# Mutating a minibinder against dynein light chain

The target was metazoan dynein light chain.

Target sequence: MTESTRKAVVKNVDMAEEMQQDAIDVATQAFEKFNIEKDIAAYIKKEFDKRHGPTWHCIVGRNFGSYVTHETKHFIYFYAGQVAILLFKSG

Starting binder sequence: EEVSLGINVERERGRYYVYIFLGRNSHVLRVSRRKARRFLERQRRVLGDEIVEELIEALEEGRPVAIPLIEGRSRVEISREYLREIRRFIEENR

Backbone model:
Amino acid sequence: MTESTRKAVVKNVDMAEEMQQDAIDVATQAFEKFNIEKDIAAYIKKEFDKRHGPTWHCIVGRNFGSYVTHETKHFIYFYAGQVAILLFKSG
Amino acid sequence: EEVSLGINVERERGRYYVYIFLGRNSHVLRVSRRKARRFLERQRRVLGDEIVEELIEALEEGRPVAIPLIEGRSRVEISREYLREIRRFIEENR
Repeated sequence: MTESTRKAVVKNVDMAEEMQQDAIDVATQAFEKFNIEKDIAAYIKKEFDKRHGPTWHCIVGRNFGSYVTHETKHFIYFYAGQVAILLFKSG
Repeated sequence: EEVSLGINVERERGRYYVYIFLGRNSHVLRVSRRKARRFLERQRRVLGDEIVEELIEALEEGRPVAIPLIEGRSRVEISREYLREIRRFIEENR
């Protein structure tokens, strides 16, 4: 994935390409609005619940370890700059 | 029991947080470093030694890691005893 304004690097994914781009776009919007990683994560989760149905979970941070189950085609783990973003649908 | 399960342990500015995603519910619990580490160690029976060691290493090295439990699987089989332990952990650290 290449972007002119923010470097997004997908690390692990099971998600349709249009939805992947949506995740990157929504994350970009969140970083523009919020400085606190937990607020960024909350914004992304809420937007994805609205656009794609519940229940999404999102983690934004630099130092975390997670393992999760996820619905098929509804998992993305990527970096936006130096911050990692995990976004997945489960439940 | 088959459930949707997610676990995340995070270190942010010297503080430790355990996230537990169980079904449609999420819980974020602020815990001590020792309790966060002990929580991860207890997951070995469910996740295996290799995954738990990777999660602990990431946390200690100050890097993020995200592991799908089984690619494309929304639910896993876990014992009633494990669920009870997870729910107790949530209550004790709320």

All structures and outcomes described here came from computation rather than measurement.

## Round 1

With phenylalanine 21 changed to threonine, the binder was predicted to underperform the reference, the best design so far and here the starting sequence. Phe21, on a binder strand, had rested against target His57, Ile59 and Phe88. The variant could not be placed reliably on the target, perhaps because small, polar threonine could not cover this largely nonpolar patch.

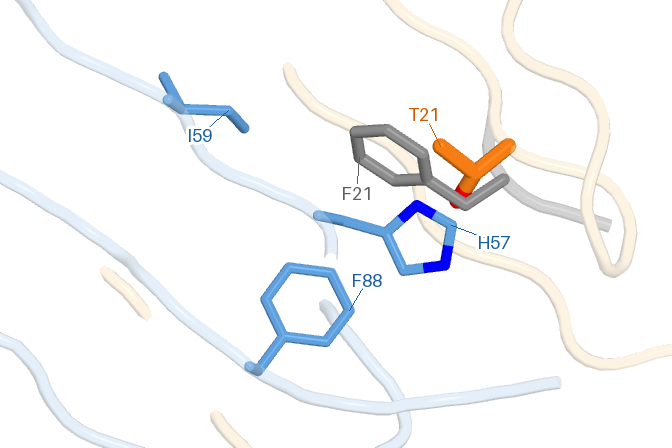
Binder phenylalanine 21 (gray) to threonine (orange), with target His57, Ile59 and Phe88 in blue. Each close-up shows one of several predicted models, with close polar atoms joined by dashes; a bond that most other predictions lack is treated as absent in the text.

## Round 2

For the proline 68 to glutamine variant, predicted binding deteriorated. Binder Pro68 had lain against target Phe75 at the end of a strand, and no dependable complex emerged with glutamine. The proline ring may have supplied both a compact nonpolar surface and a useful backbone restraint.

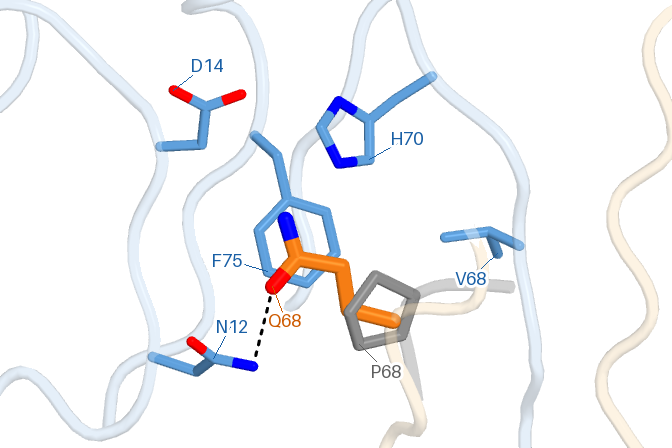
Binder proline 68 to glutamine, with target Val68, His70 and Phe75.

## Round 3

When tyrosine 17 to arginine and valine 65 to serine were introduced together, predicted affinity held, and the reference was kept. Neither residue at binder position 17 touched the target consistently. Ser65, like Val65, paired its strand backbone with target Phe64 and Ser66. Such hydrogen bonds need no particular side chain, which may explain the tolerance.

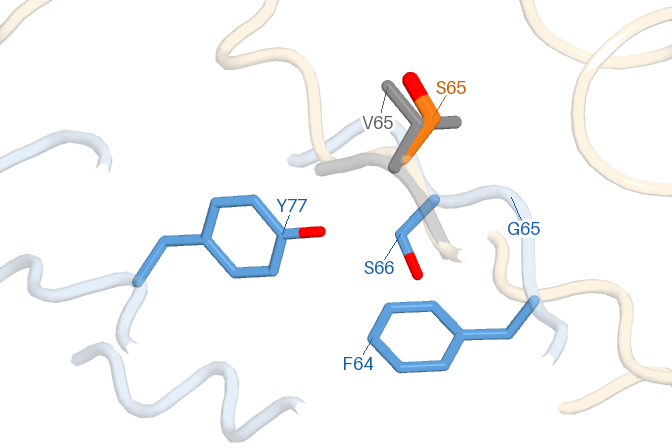
Binder valine 65 to serine, with target Phe64, Gly65, Ser66 and Tyr77.

## Round 4

The arginine 24 to glycine variant was predicted to bind less tightly than the reference. From a binder loop, Arg24 had leaned on the target's terminal Gly91 and hydrogen-bonded to its backbone. The variant's placement was uncertain. Glycine has no side chain to provide that reach, and it may also have loosened the loop.

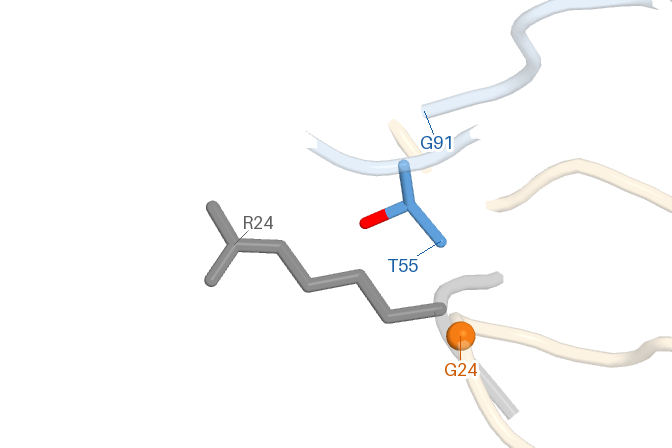
Binder arginine 24 to glycine, with target Thr55 and Gly91.

## Round 5

With asparagine 8 to glutamine and arginine 11 to glutamine in place, the binder fell far below the reference in the predictions. Asn8 had nestled against target Ile59, Phe64 and Ser66, while Arg11, on the same binder strand, had paired its backbone with target Asn63. No reliable complex was obtained. The longer Gln8 may have crowded its site, but neither mutation was tested alone.

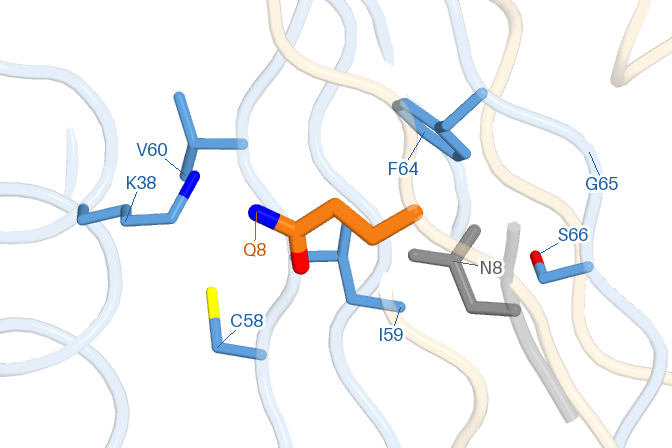
Binder asparagine 8 to glutamine, overlaid on the reference pose, with target Ile59, Phe64 and Ser66.

## Round 6

For the variant combining asparagine 8 to tyrosine with valine 46 to methionine, predicted binding deteriorated sharply. Val46, on a binder helix, had only grazed target Tyr67, whereas Asn8 sat closely against the target. An oversized ring at position 8 was therefore a plausible cause, although the paired mutations and an unsettled model left this unproven.

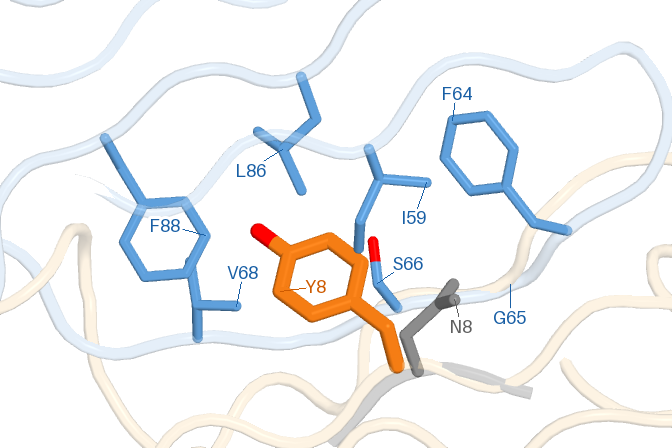
Binder asparagine 8 to tyrosine, overlaid on the reference pose, with target Ile59, Phe64, Ser66 and Phe88.

## Round 7

When leucine 5 was changed to histidine, predicted affinity fell. Binder Leu5 had paired its strand backbone with target Thr69 and laid its side chain against target Tyr67. The variant had no well-defined binding position. The more polar histidine was probably a poorer partner for that aromatic ring.

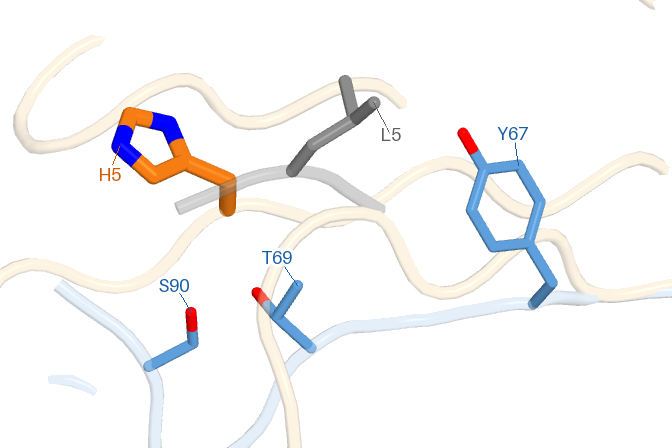
Binder leucine 5 to histidine, overlaid on the reference pose, with target Tyr67, Thr69 and Ser90.

## Round 8

The asparagine 8 to lysine variant was predicted to bind far less tightly than the reference. It yielded no trustworthy complex, and this time position 8 alone was responsible. A long, charged side chain probably fitted poorly beside the target's nonpolar Ile59 and Phe64. The starting design remained the reference.

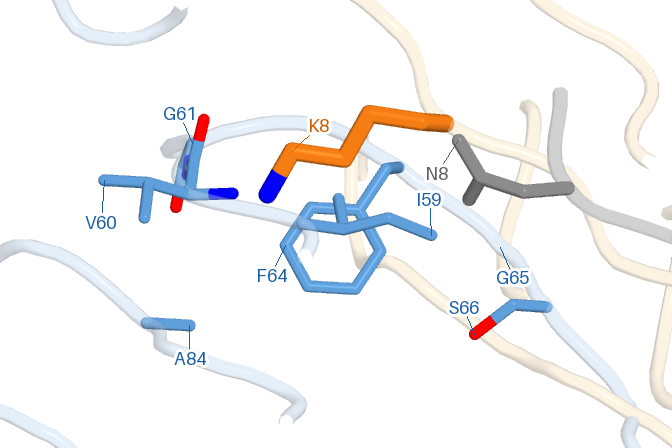
Binder asparagine 8 to lysine, overlaid on the reference pose, with target Ile59, Phe64 and Ser66.

## Round 9

With glutamate 10 changed to glutamine, the binder was predicted to outperform the reference by a wide margin. On the binder strand, Glu10 had formed a salt bridge with target Lys38 but also lay near the negative target Glu37. Gln10 kept the packing against target Phe64 and hydrogen-bonded to the backbone of target Val60.

Unlike a carboxylate, an amide is neutral and can donate hydrogen bonds. Relief of repulsion and the new bond apparently outweighed the loss of salt bridges to target Lys38, both here and from binder Glu12. This variant became the reference.

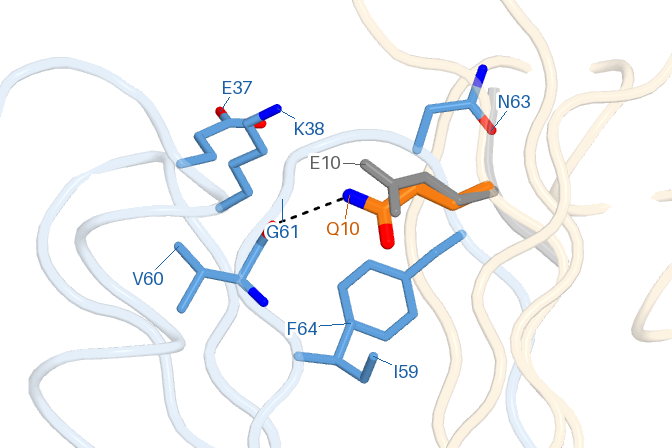
Binder glutamate 10 to glutamine, with target Glu37, Lys38, Val60 and Phe64.

## Round 10

For the tyrosine 82 to arginine variant, predicted binding worsened. Tyr82, on a binder helix, had merely brushed target Tyr67, and Arg82 made no lasting contact. So small a difference at the interface did not explain the result.

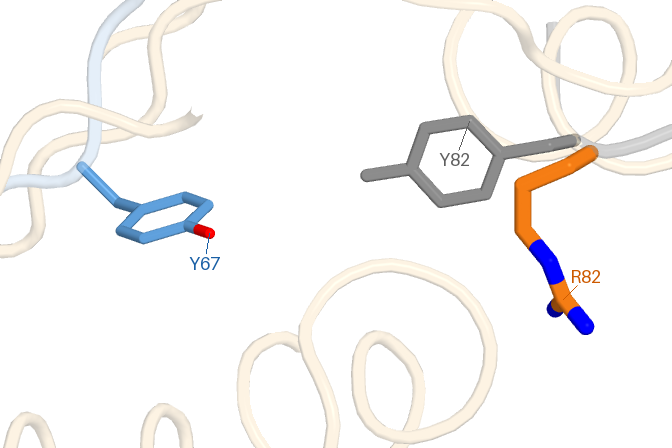
Binder tyrosine 82 to arginine, with target Tyr67.

## Round 11

When leucine 59 to tyrosine and arginine 63 to glutamate were introduced, predicted affinity rose, and both were carried forward. On a binder helix, Leu59 had made a backbone hydrogen bond to target Asn63; Tyr59 instead lay against target Phe64. In the following loop, Arg63 had skimmed target Arg62, Asn63 and Phe64, while Glu63 lightly touched target Tyr79. Aromatic packing may have helped, as may removing a positive charge near target Arg62, but the effects were not separated.

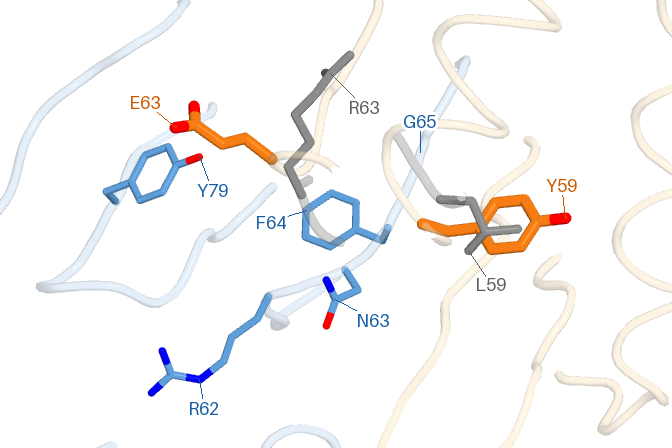
Binder leucine 59 to tyrosine and arginine 63 to glutamate, with target Arg62, Asn63, Phe64 and Tyr79.

## Round 12

The glutamate 12 to arginine variant was predicted to bind about as tightly as the reference and was not retained. Binder Glu12 had sat near the like-charged target Glu37, which Arg12 scarcely reached. Reversing the charge produced no salt bridge, suggesting that this strand position was too peripheral to matter much.

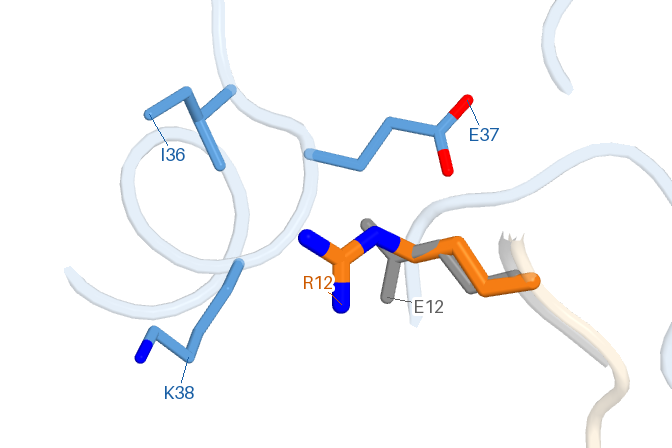
Binder glutamate 12 to arginine, with target Ile36, Glu37 and Lys38.

## Round 13

With valine 65 changed to leucine, the binder matched the reference in the predictions, and valine stayed. Backbone pairing with target Phe64 and Ser66 persisted, as it had with serine. This position again appeared to contribute mainly through its backbone.

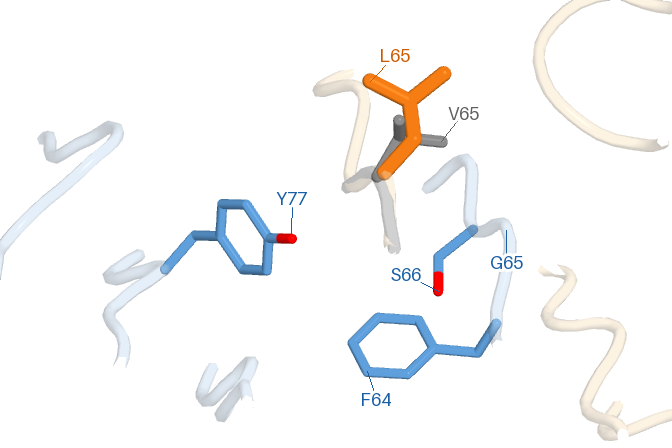
Binder valine 65 to leucine, with target Phe64, Gly65, Ser66 and Tyr77.

## Round 14

For the variant combining asparagine 8 to proline with serine 74 to isoleucine, predicted binding deteriorated greatly. Binder Pro8 still touched target Ile59 and Ser66 but lost asparagine's hydrogen bond to that serine and its packing against target Phe64. In a binder loop, Ser74 had made backbone hydrogen bonds to target Thr69 and His70 and rested on target Glu71; Ile74 maintained none of these contacts. Either mutation, or both, could have caused the decline.

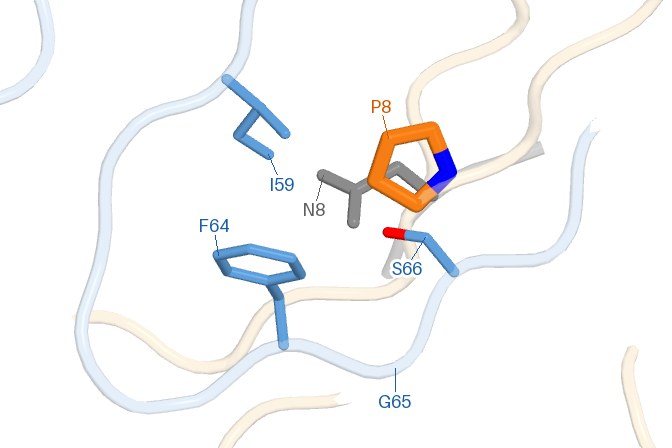
Binder asparagine 8 to proline, with target Ile59, Phe64, Gly65 and Ser66.

## Round 15

When glutamine 10 was changed to aspartate, predicted affinity fell steeply. No convincing complex was modelled. Aspartate probably restored the repulsion from target Glu37, and it lacked the amide that had bonded to target Val60. Both acidic residues had thus fared far worse here than glutamine.

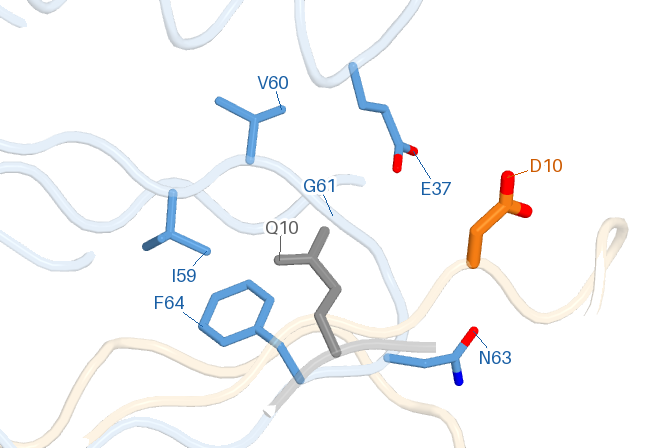
Binder glutamine 10 to aspartate, overlaid on the reference pose, with target Glu37, Val60 and Phe64.

## Round 16

The variant with isoleucine 67 to phenylalanine and glycine 72 to aspartate was predicted to bind less tightly than the reference. Binder Phe67 preserved isoleucine's strand pairing with target Ser66 and Val68 and its contact with target Tyr67. In the binder loop, Asp72 lost glycine's backbone hydrogen bonds to target His70 and Thr72. The loop may have needed glycine's flexibility, although a cost from the larger Phe67 could not be excluded.

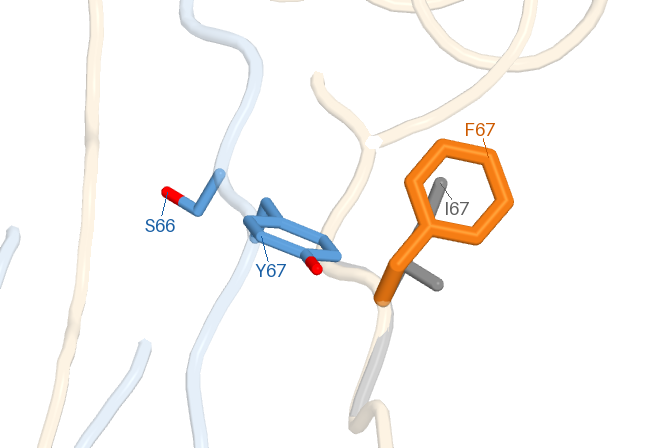
Binder isoleucine 67 to phenylalanine, with target Ser66 and Tyr67.

## Round 17

With leucine 55 changed to tyrosine, the binder was predicted to underperform the reference. Leu55, on a binder helix, had covered target Gly65 and Ser66. Tyr55 did so too and also reached target Tyr67, so the contacts alone did not account for the decline.

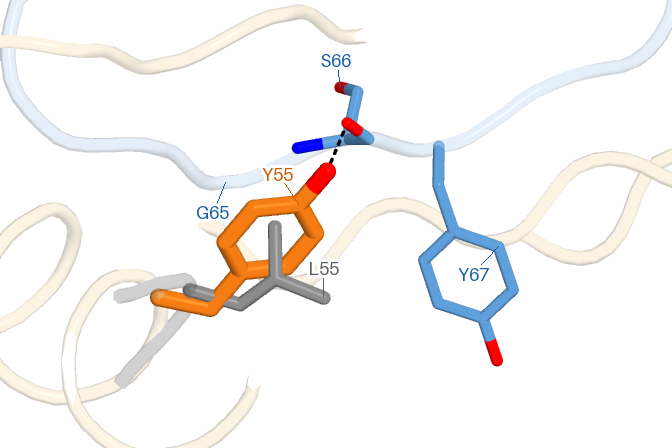
Binder leucine 55 to tyrosine, with target Gly65, Ser66 and Tyr67.

## Round 18

For the leucine 69 to tyrosine variant, predicted binding improved, making it the new reference. Both residues at this binder loop position lay against target Tyr67 and Thr69 and paired their backbone with target Val68. The broad ring may have covered that surface more fully, though the unchanged partners offered no direct explanation.

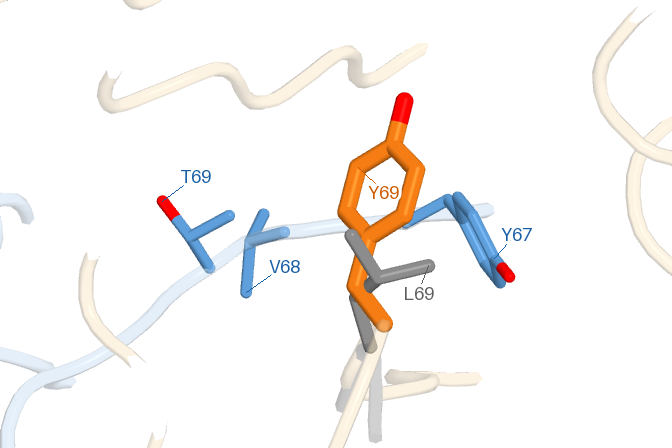
Binder leucine 69 to tyrosine, with target Tyr67, Val68 and Thr69.

## Round 19

When tyrosine 59 was changed to arginine, predicted affinity fell, so tyrosine was kept. Binder Tyr59 had rested on target Phe64, whereas Arg59 only grazed that residue and target Asn63. New backbone hydrogen bonds from binder Ala58 and Glu60 apparently did not compensate, consistent with a role for aromatic packing here.

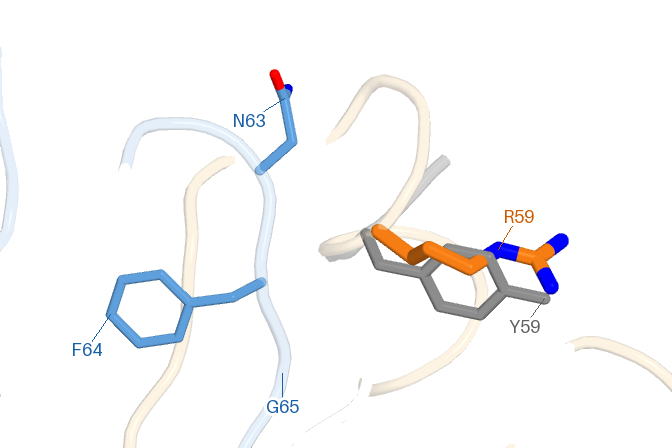
Binder tyrosine 59 to arginine, with target Asn63, Phe64 and Gly65.

## The final design and the target's preferences

The best design was that of round 18, predicted to bind far better than the start. It carried glutamate 10 to glutamine, leucine 59 to tyrosine, arginine 63 to glutamate and leucine 69 to tyrosine.

Final binder sequence: EEVSLGINVQRERGRYYVYIFLGRNSHVLRVSRRKARRFLERQRRVLGDEIVEELIEAYEEGEPVAIPYIEGRSRVEISREYLREIRRFIEENR

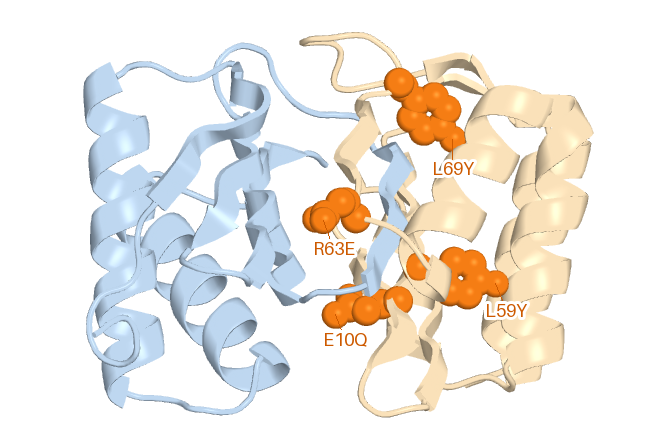
The final complex, with the target pale blue, the binder pale orange and side chains that differ from the start as orange spheres.

The predictions favored an interface built on backbone pairing, with binder residues 5 to 11 and 65 to 74 engaging the target stretch from Asn63 to Thr72. The strongest side-chain preferences were for neutral amides in the binder: a compact Asn8 beside target Ile59 and Phe64, and Gln10 within reach of the backbone of target Val60.

They also favored aromatic binder residues, with Phe21 against target His57, Ile59 and Phe88, Tyr59 against target Phe64, and Tyr69 against target Tyr67. Binder Glu63 hydrogen-bonded to target Tyr79 in the final model, although its own contribution was never isolated. The binder's Leu5, Arg24, Leu55, Pro68 and Tyr82 each outranked the replacement tried, while positions 12 and 65 were tolerant.

In the binder, the predictions argued against an acid at position 10, lysine at position 8, arginine at position 59 and tyrosine at position 55. Less certainly, because the mutations came in pairs, they also favored avoiding other replacements of Asn8 and leaving Gly72 and Ser74 to preserve the loop's backbone hydrogen bonds.